The target is a DUF6036 family nucleotidyltransferase from Salinicoccus, or possibly one domain of it.

Target sequence: MHKFYKDAIERYEMLDEMLEEAGISDVEIIIIGGEAGRTLLGEDKYRSTIDIDFISEQDLQSETIKIITNVGLELVGVSETPPPEDMQKKYPVSFKNLTVYYPSIEDFALTKLMSVRGKDEEDLINYPILDGCNLKEIRERIEEYKSYIVSDKNPDYNFKKLDEYIEKRRLIE

The starting binder is a 79-residue miniprotein: NLISELEAIIALYKKIKEAIQEAFRAVYVLLKEKEEKGDEEGEEIAEKLAEELDELLKIYTPARKASEGAKKELEEAKQ

The site centres on a helical stretch of the target, where M14 and M18 lie among the charged D7, E10, R11, E13, D16, E17 and E21. Nearby are the target's helical N70 and V71 and its loop residues I50, D51 and G72. The binder meets this surface with two helices. All structures and binding changes here are computed predictions, not observations.

Mutations are always in the binder, and each mutant is compared with the baseline, the best design so far.

What do D54Q and R64Y do together? On helix 2, D54 forms a salt bridge with target R11 but lies near the like-charged target D7, while R64 bridges to target E13 and E17.

Result: The pair is predicted to be severely damaging, and no reliable pose emerges. Tyrosine cannot replace arginine's charge against the glutamates, which is a plausible cause.

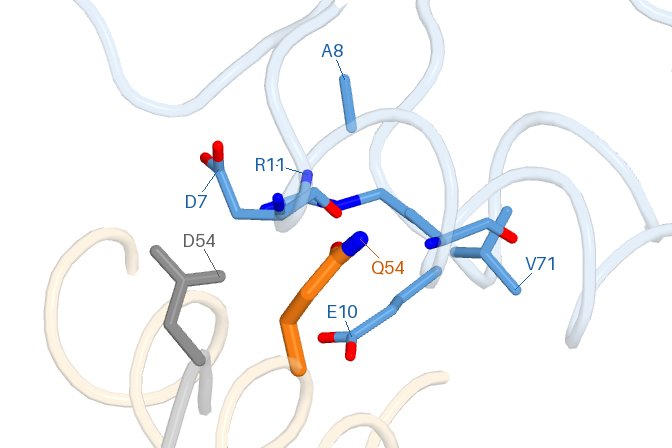
D54Q near target D7, E10, R11 and V71, with the old side chain gray, the new one orange and target residues blue. Dashes in these pictures mark polar contacts in a single prediction; a bond that most other predictions lack is treated as absent in the text.

How about K58H with T61S, also on helix 2? K58 has no steady contact, and T61 only grazes target E10 and E13.

Result: This mutant comes out ahead in the prediction and becomes the baseline. H58 hydrogen-bonds to target E10, while S61 rests against that glutamate and hydrogen-bonds to target E13. Both polar groups seem well placed for the acids, though their contributions cannot be separated.

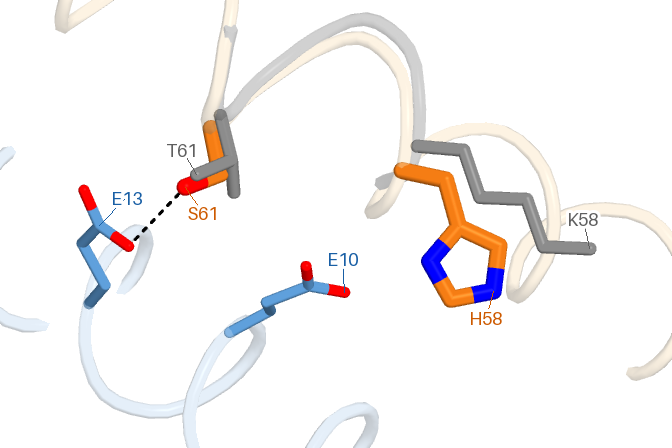
T61S and K58H beside target E10 and E13.

What follows from Q21I and K71E? Q21, on helix 1, lies against target M14 and M18; K71, on helix 2, has no lasting partner.

Result: The mutant falls behind in the prediction. I21 touches the same methionines, and E71 finds no partner. Elsewhere, binder Y28 loses its hydrogen bond to target R11 and binder E18 nears the like-charged target E21, so a shift in fit may be responsible.

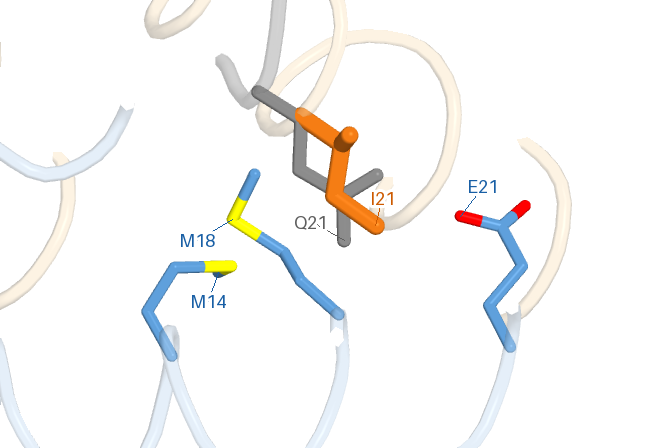
Q21I with target M14, M18 and E21.

How do L31W and H58F fare? L31, on helix 1, touches target I50, and H58 hydrogen-bonds to target E10.

Result: The prediction is far worse, with no trustworthy placement. Phenylalanine cannot make that hydrogen bond, and tryptophan may crowd the target's loop.

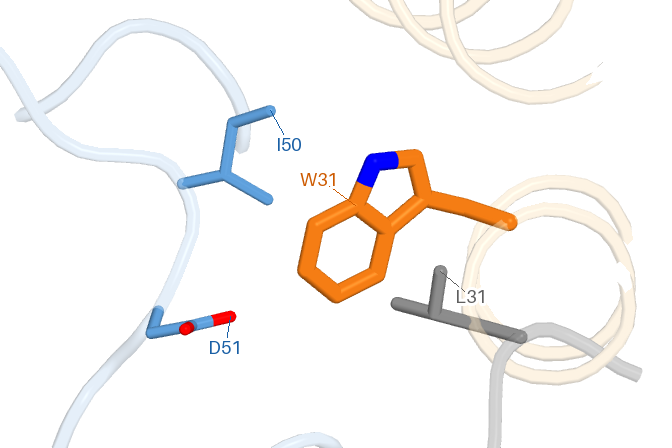
L31W next to target I50 and D51.

What if K17R accompanies R64Y? K17, on helix 1, forms a salt bridge with target E17, and R64 does so with target E13 and E17.

Result: Heavy damage is predicted, and the pose becomes uncertain. K17R preserves charge and R64Y has now featured in two setbacks, so suspicion falls on losing R64.

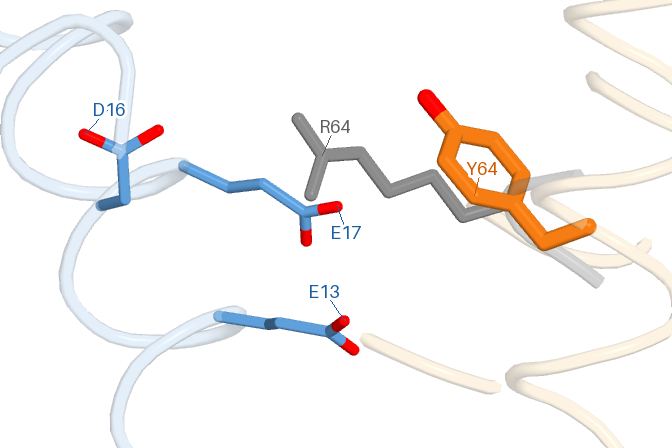
R64Y facing target E13, D16 and E17.

What is the effect of Q21F, R25A and E47D? Q21 contacts target M14 and M18, R25 on helix 1 leans on target N70, and E47 on helix 2 touches target I50.

Result: This trio comes out far behind in the prediction, without a convincing complex. The shorter side chains may fall short of their partners, or phenylalanine may be too bulky.

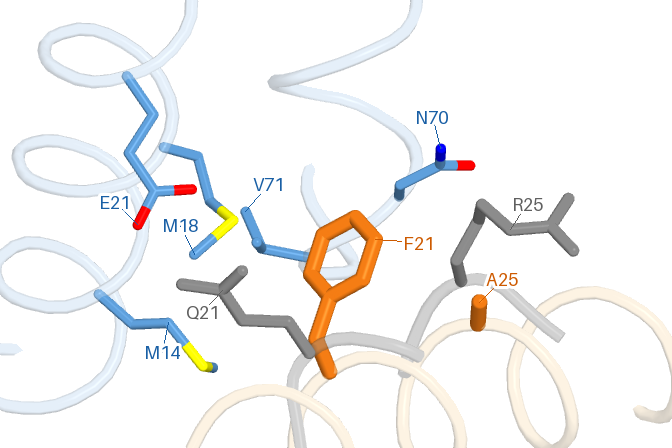
Q21F and R25A near target M14, M18, E21, N70 and V71.

What about A50D and Y60L on helix 2? A50 sits against target I50, while Y60 covers target M14 and hydrogen-bonds to target E17.

Result: They are predicted to be very damaging, leaving the binding mode unresolved. Aspartate puts a charge beside a hydrophobic side chain, and leucine lacks a polar ring; either could matter.

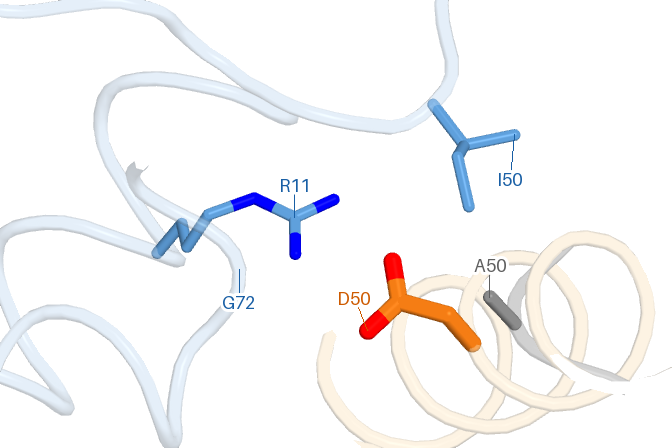
A50D near target R11, I50 and G72.

How does the interface respond to E47D and H58D? E47 touches target I50, and H58 is hydrogen-bonded to target E10.

Result: The mutant trails badly in the prediction and has no dependable pose. Aspartate at 58 would probably repel target E10, though the shortening at 47 may also contribute.

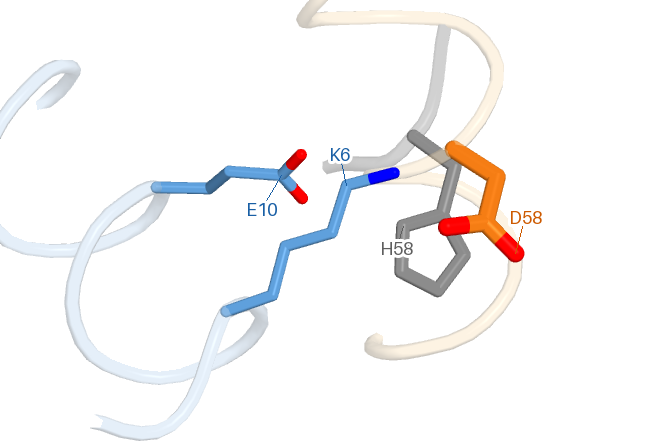
H58D beside target K6 and E10.

What happens with K17M and D54Q? Each removes a salt bridge, K17's with target E17 and D54's with target R11, and D54 also lies near target D7.

Result: The combination is predicted to be advantageous and is carried forward. M17 still lies against target E17. Q54 hydrogen-bonds to target R11 without repelling target D7, which may explain the gain. This also points further toward R64Y as the trouble in the first mutant.

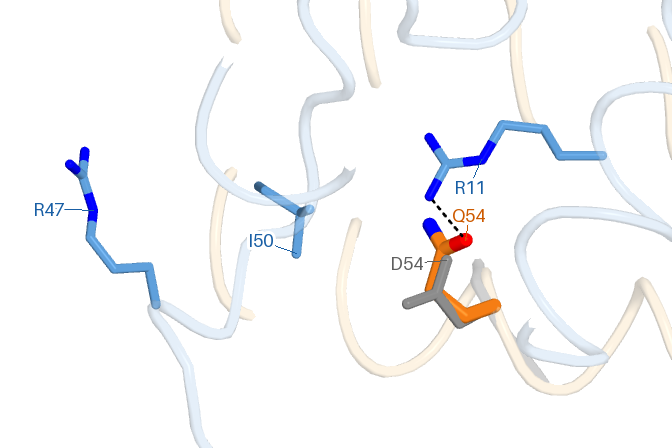
D54Q with target R11, R47 and I50.

Where do M17K and F24D lead? M17 touches target E17, and F24, on helix 1, nestles against target M14 and V71.

Result: A large loss is predicted, with no credible docking. Earlier baselines carried lysine at 17, so the likelier cause is replacing a hydrophobic ring with a charge at 24.

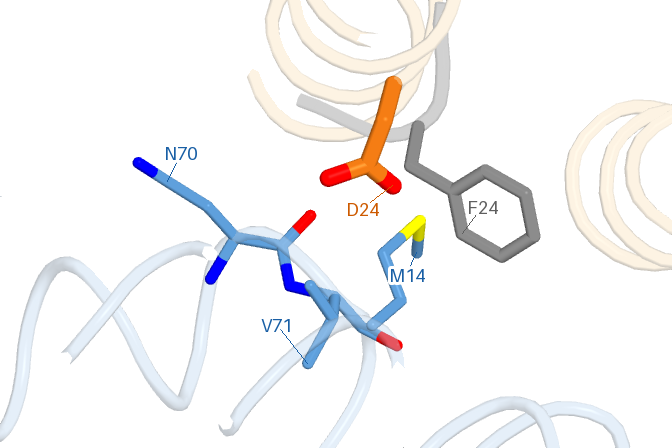
F24D among target M14, N70 and V71.

What do E47F and Y60K bring? E47 contacts target I50, and Y60 now rests on target M14 and E17.

Result: The prediction puts this mutant far behind and settles on no pose. Lysine might complement the target's glutamate but may cover its methionine poorly, and the ring at 47 may not fit.

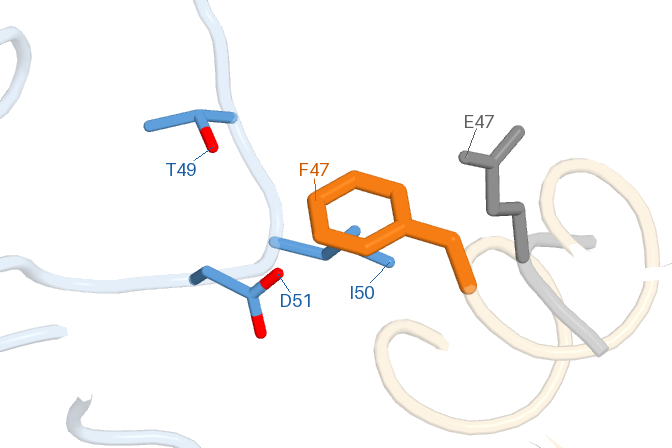
E47F beside target T49, I50 and D51.

How do Q21N, R25I and R64A play out? Q21 touches target M14 and M18 and now hydrogen-bonds to target E21. R25 meets target N70, and R64 bridges to target E13, D16 and E17.

Result: These mutations are predicted to be strongly damaging, and the binder's position is unclear. Losing R64's salt bridges would fit the earlier pattern, but the other two side chains also lose reach.

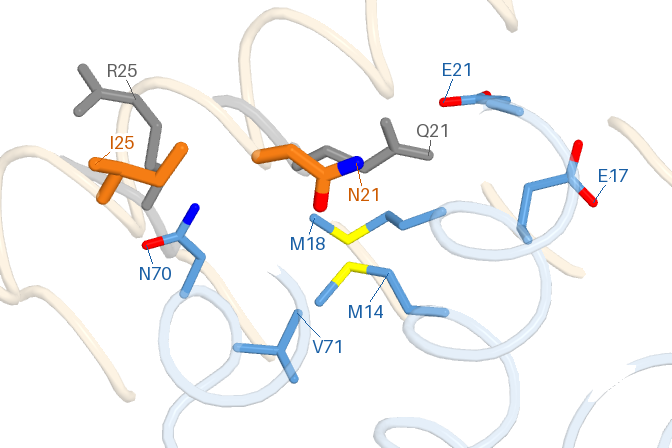
Q21N and R25I near target M14, E17, M18, E21, N70 and V71.

What comes of R25L and E47R? R25 lies against target N70, and E47 against target I50.

Result: Here the prediction drops steeply, yielding no reliable complex. Leucine may lack reach, or the charge reversal may be unwelcome; the known contacts do not settle it.

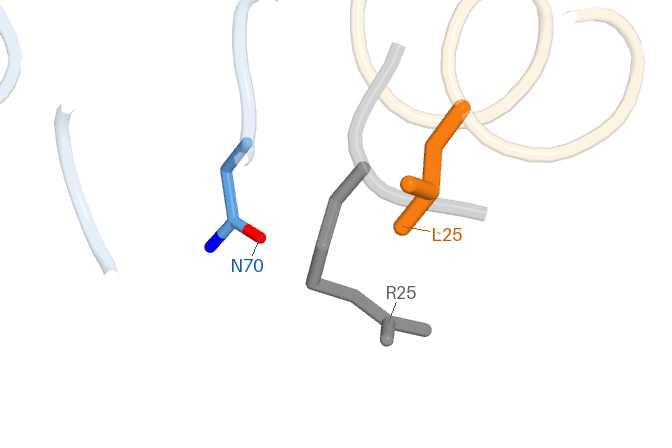
R25L next to target N70.

What about A50W with Y60G? A50 touches target I50, while Y60 spans target M14 and E17.

Result: The mutant lands well behind in the prediction, with no firm placement. Tryptophan may overfill a tight space, while glycine removes the ring and tends to destabilize helices.

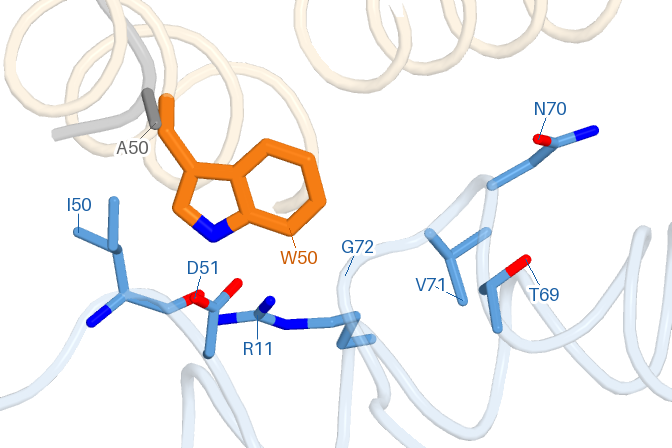
A50W near target R11, I50, D51, N70, V71 and G72.

How do R25M, E52L and Y60H fare? R25 touches target N70, E52 on helix 2 has no steady contact, and Y60 lies on target M14 and E17.

Result: The set is predicted to be advantageous and becomes the baseline. M25 reaches target M18 as well as N70, H60 keeps the tyrosine's partners, and L52 makes no steady contact. Binder Y28 gives up hydrogen bonds to target R11 and the I50 backbone for one to target D51, which also gains a salt bridge with binder K32. Methionine's flexible reach may help, but no mutation can be credited alone.

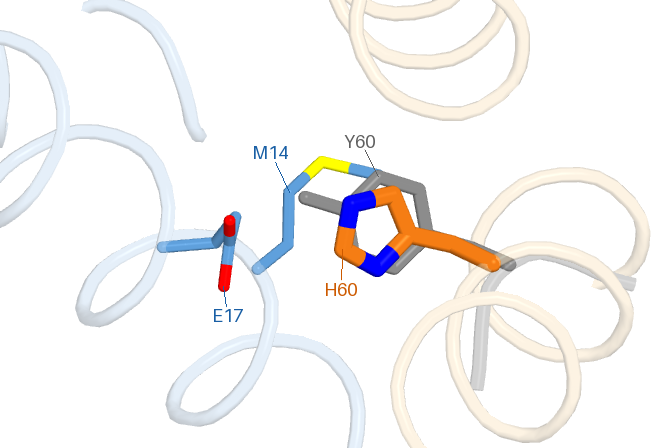
Y60H against target M14 and E17.

What do Q21D, L53F and H60N do? Q21 touches target M14 and M18, L53 on helix 2 just brushes target I50, and H60 contacts target M14 and E17.

Result: Severe damage is predicted, and no pose can be trusted. Aspartate brings charge near the methionines and target E21, asparagine removes a ring, and phenylalanine adds bulk; any could contribute.

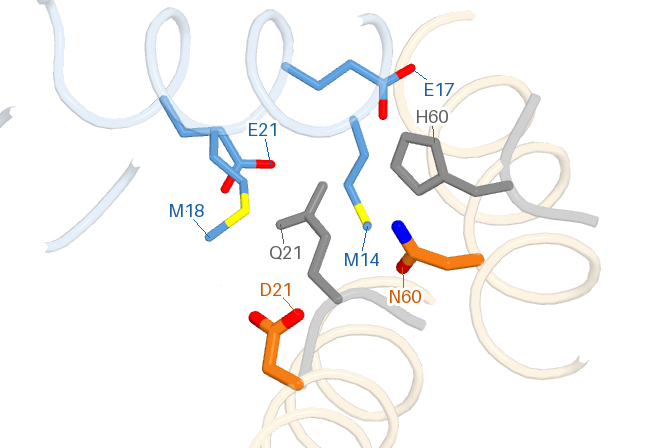
Q21D and H60N near target M14, E17, M18 and E21.

The best design carries K17M, R25M, E52L, D54Q, K58H, Y60H and T61S. It comes out far ahead of the start in the prediction, with a confidently modelled interface.

Final sequence: NLISELEAIIALYKKIMEAIQEAFMAVYVLLKEKEEKGDEEGEEIAEKLAELLQELLHIHSPARKASEGAKKELEEAKQ

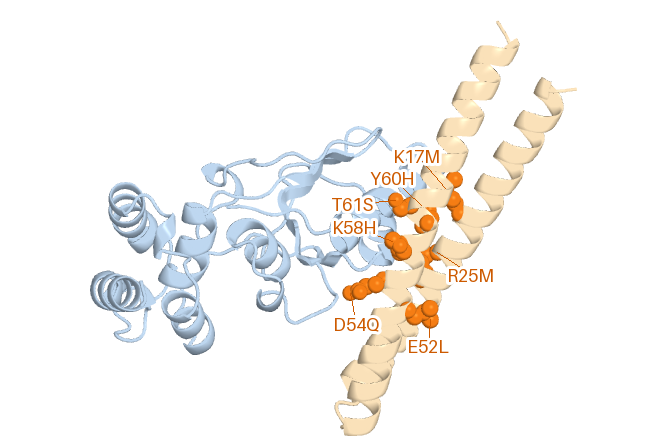
The final complex, with the target pale blue, the binder pale orange and side chains that differ from the start as orange spheres.

For this target, the predictions favor covering its M14, M18 and V71 with binder F24, L57, Q21, a long, flexible M25 and a ring at 60 that can hydrogen-bond. Along the target's acidic helix, they favor hydrogen-bond donors at binder 58 and 61, arginine at 64 and an uncharged M17, with neutral Q54 near target D7 and R11. At the target's I50 and D51 loop, binder L31 supplies packing, while Y28 and K32 supply polar partners.

The predictions argue against acids at binder 21, 24, 50 or 58, added bulk at 31 or 50, and replacing Q21, E47 or R64. Because every mutant combined mutations, these are patterns across designs and remain uncertain for any single residue.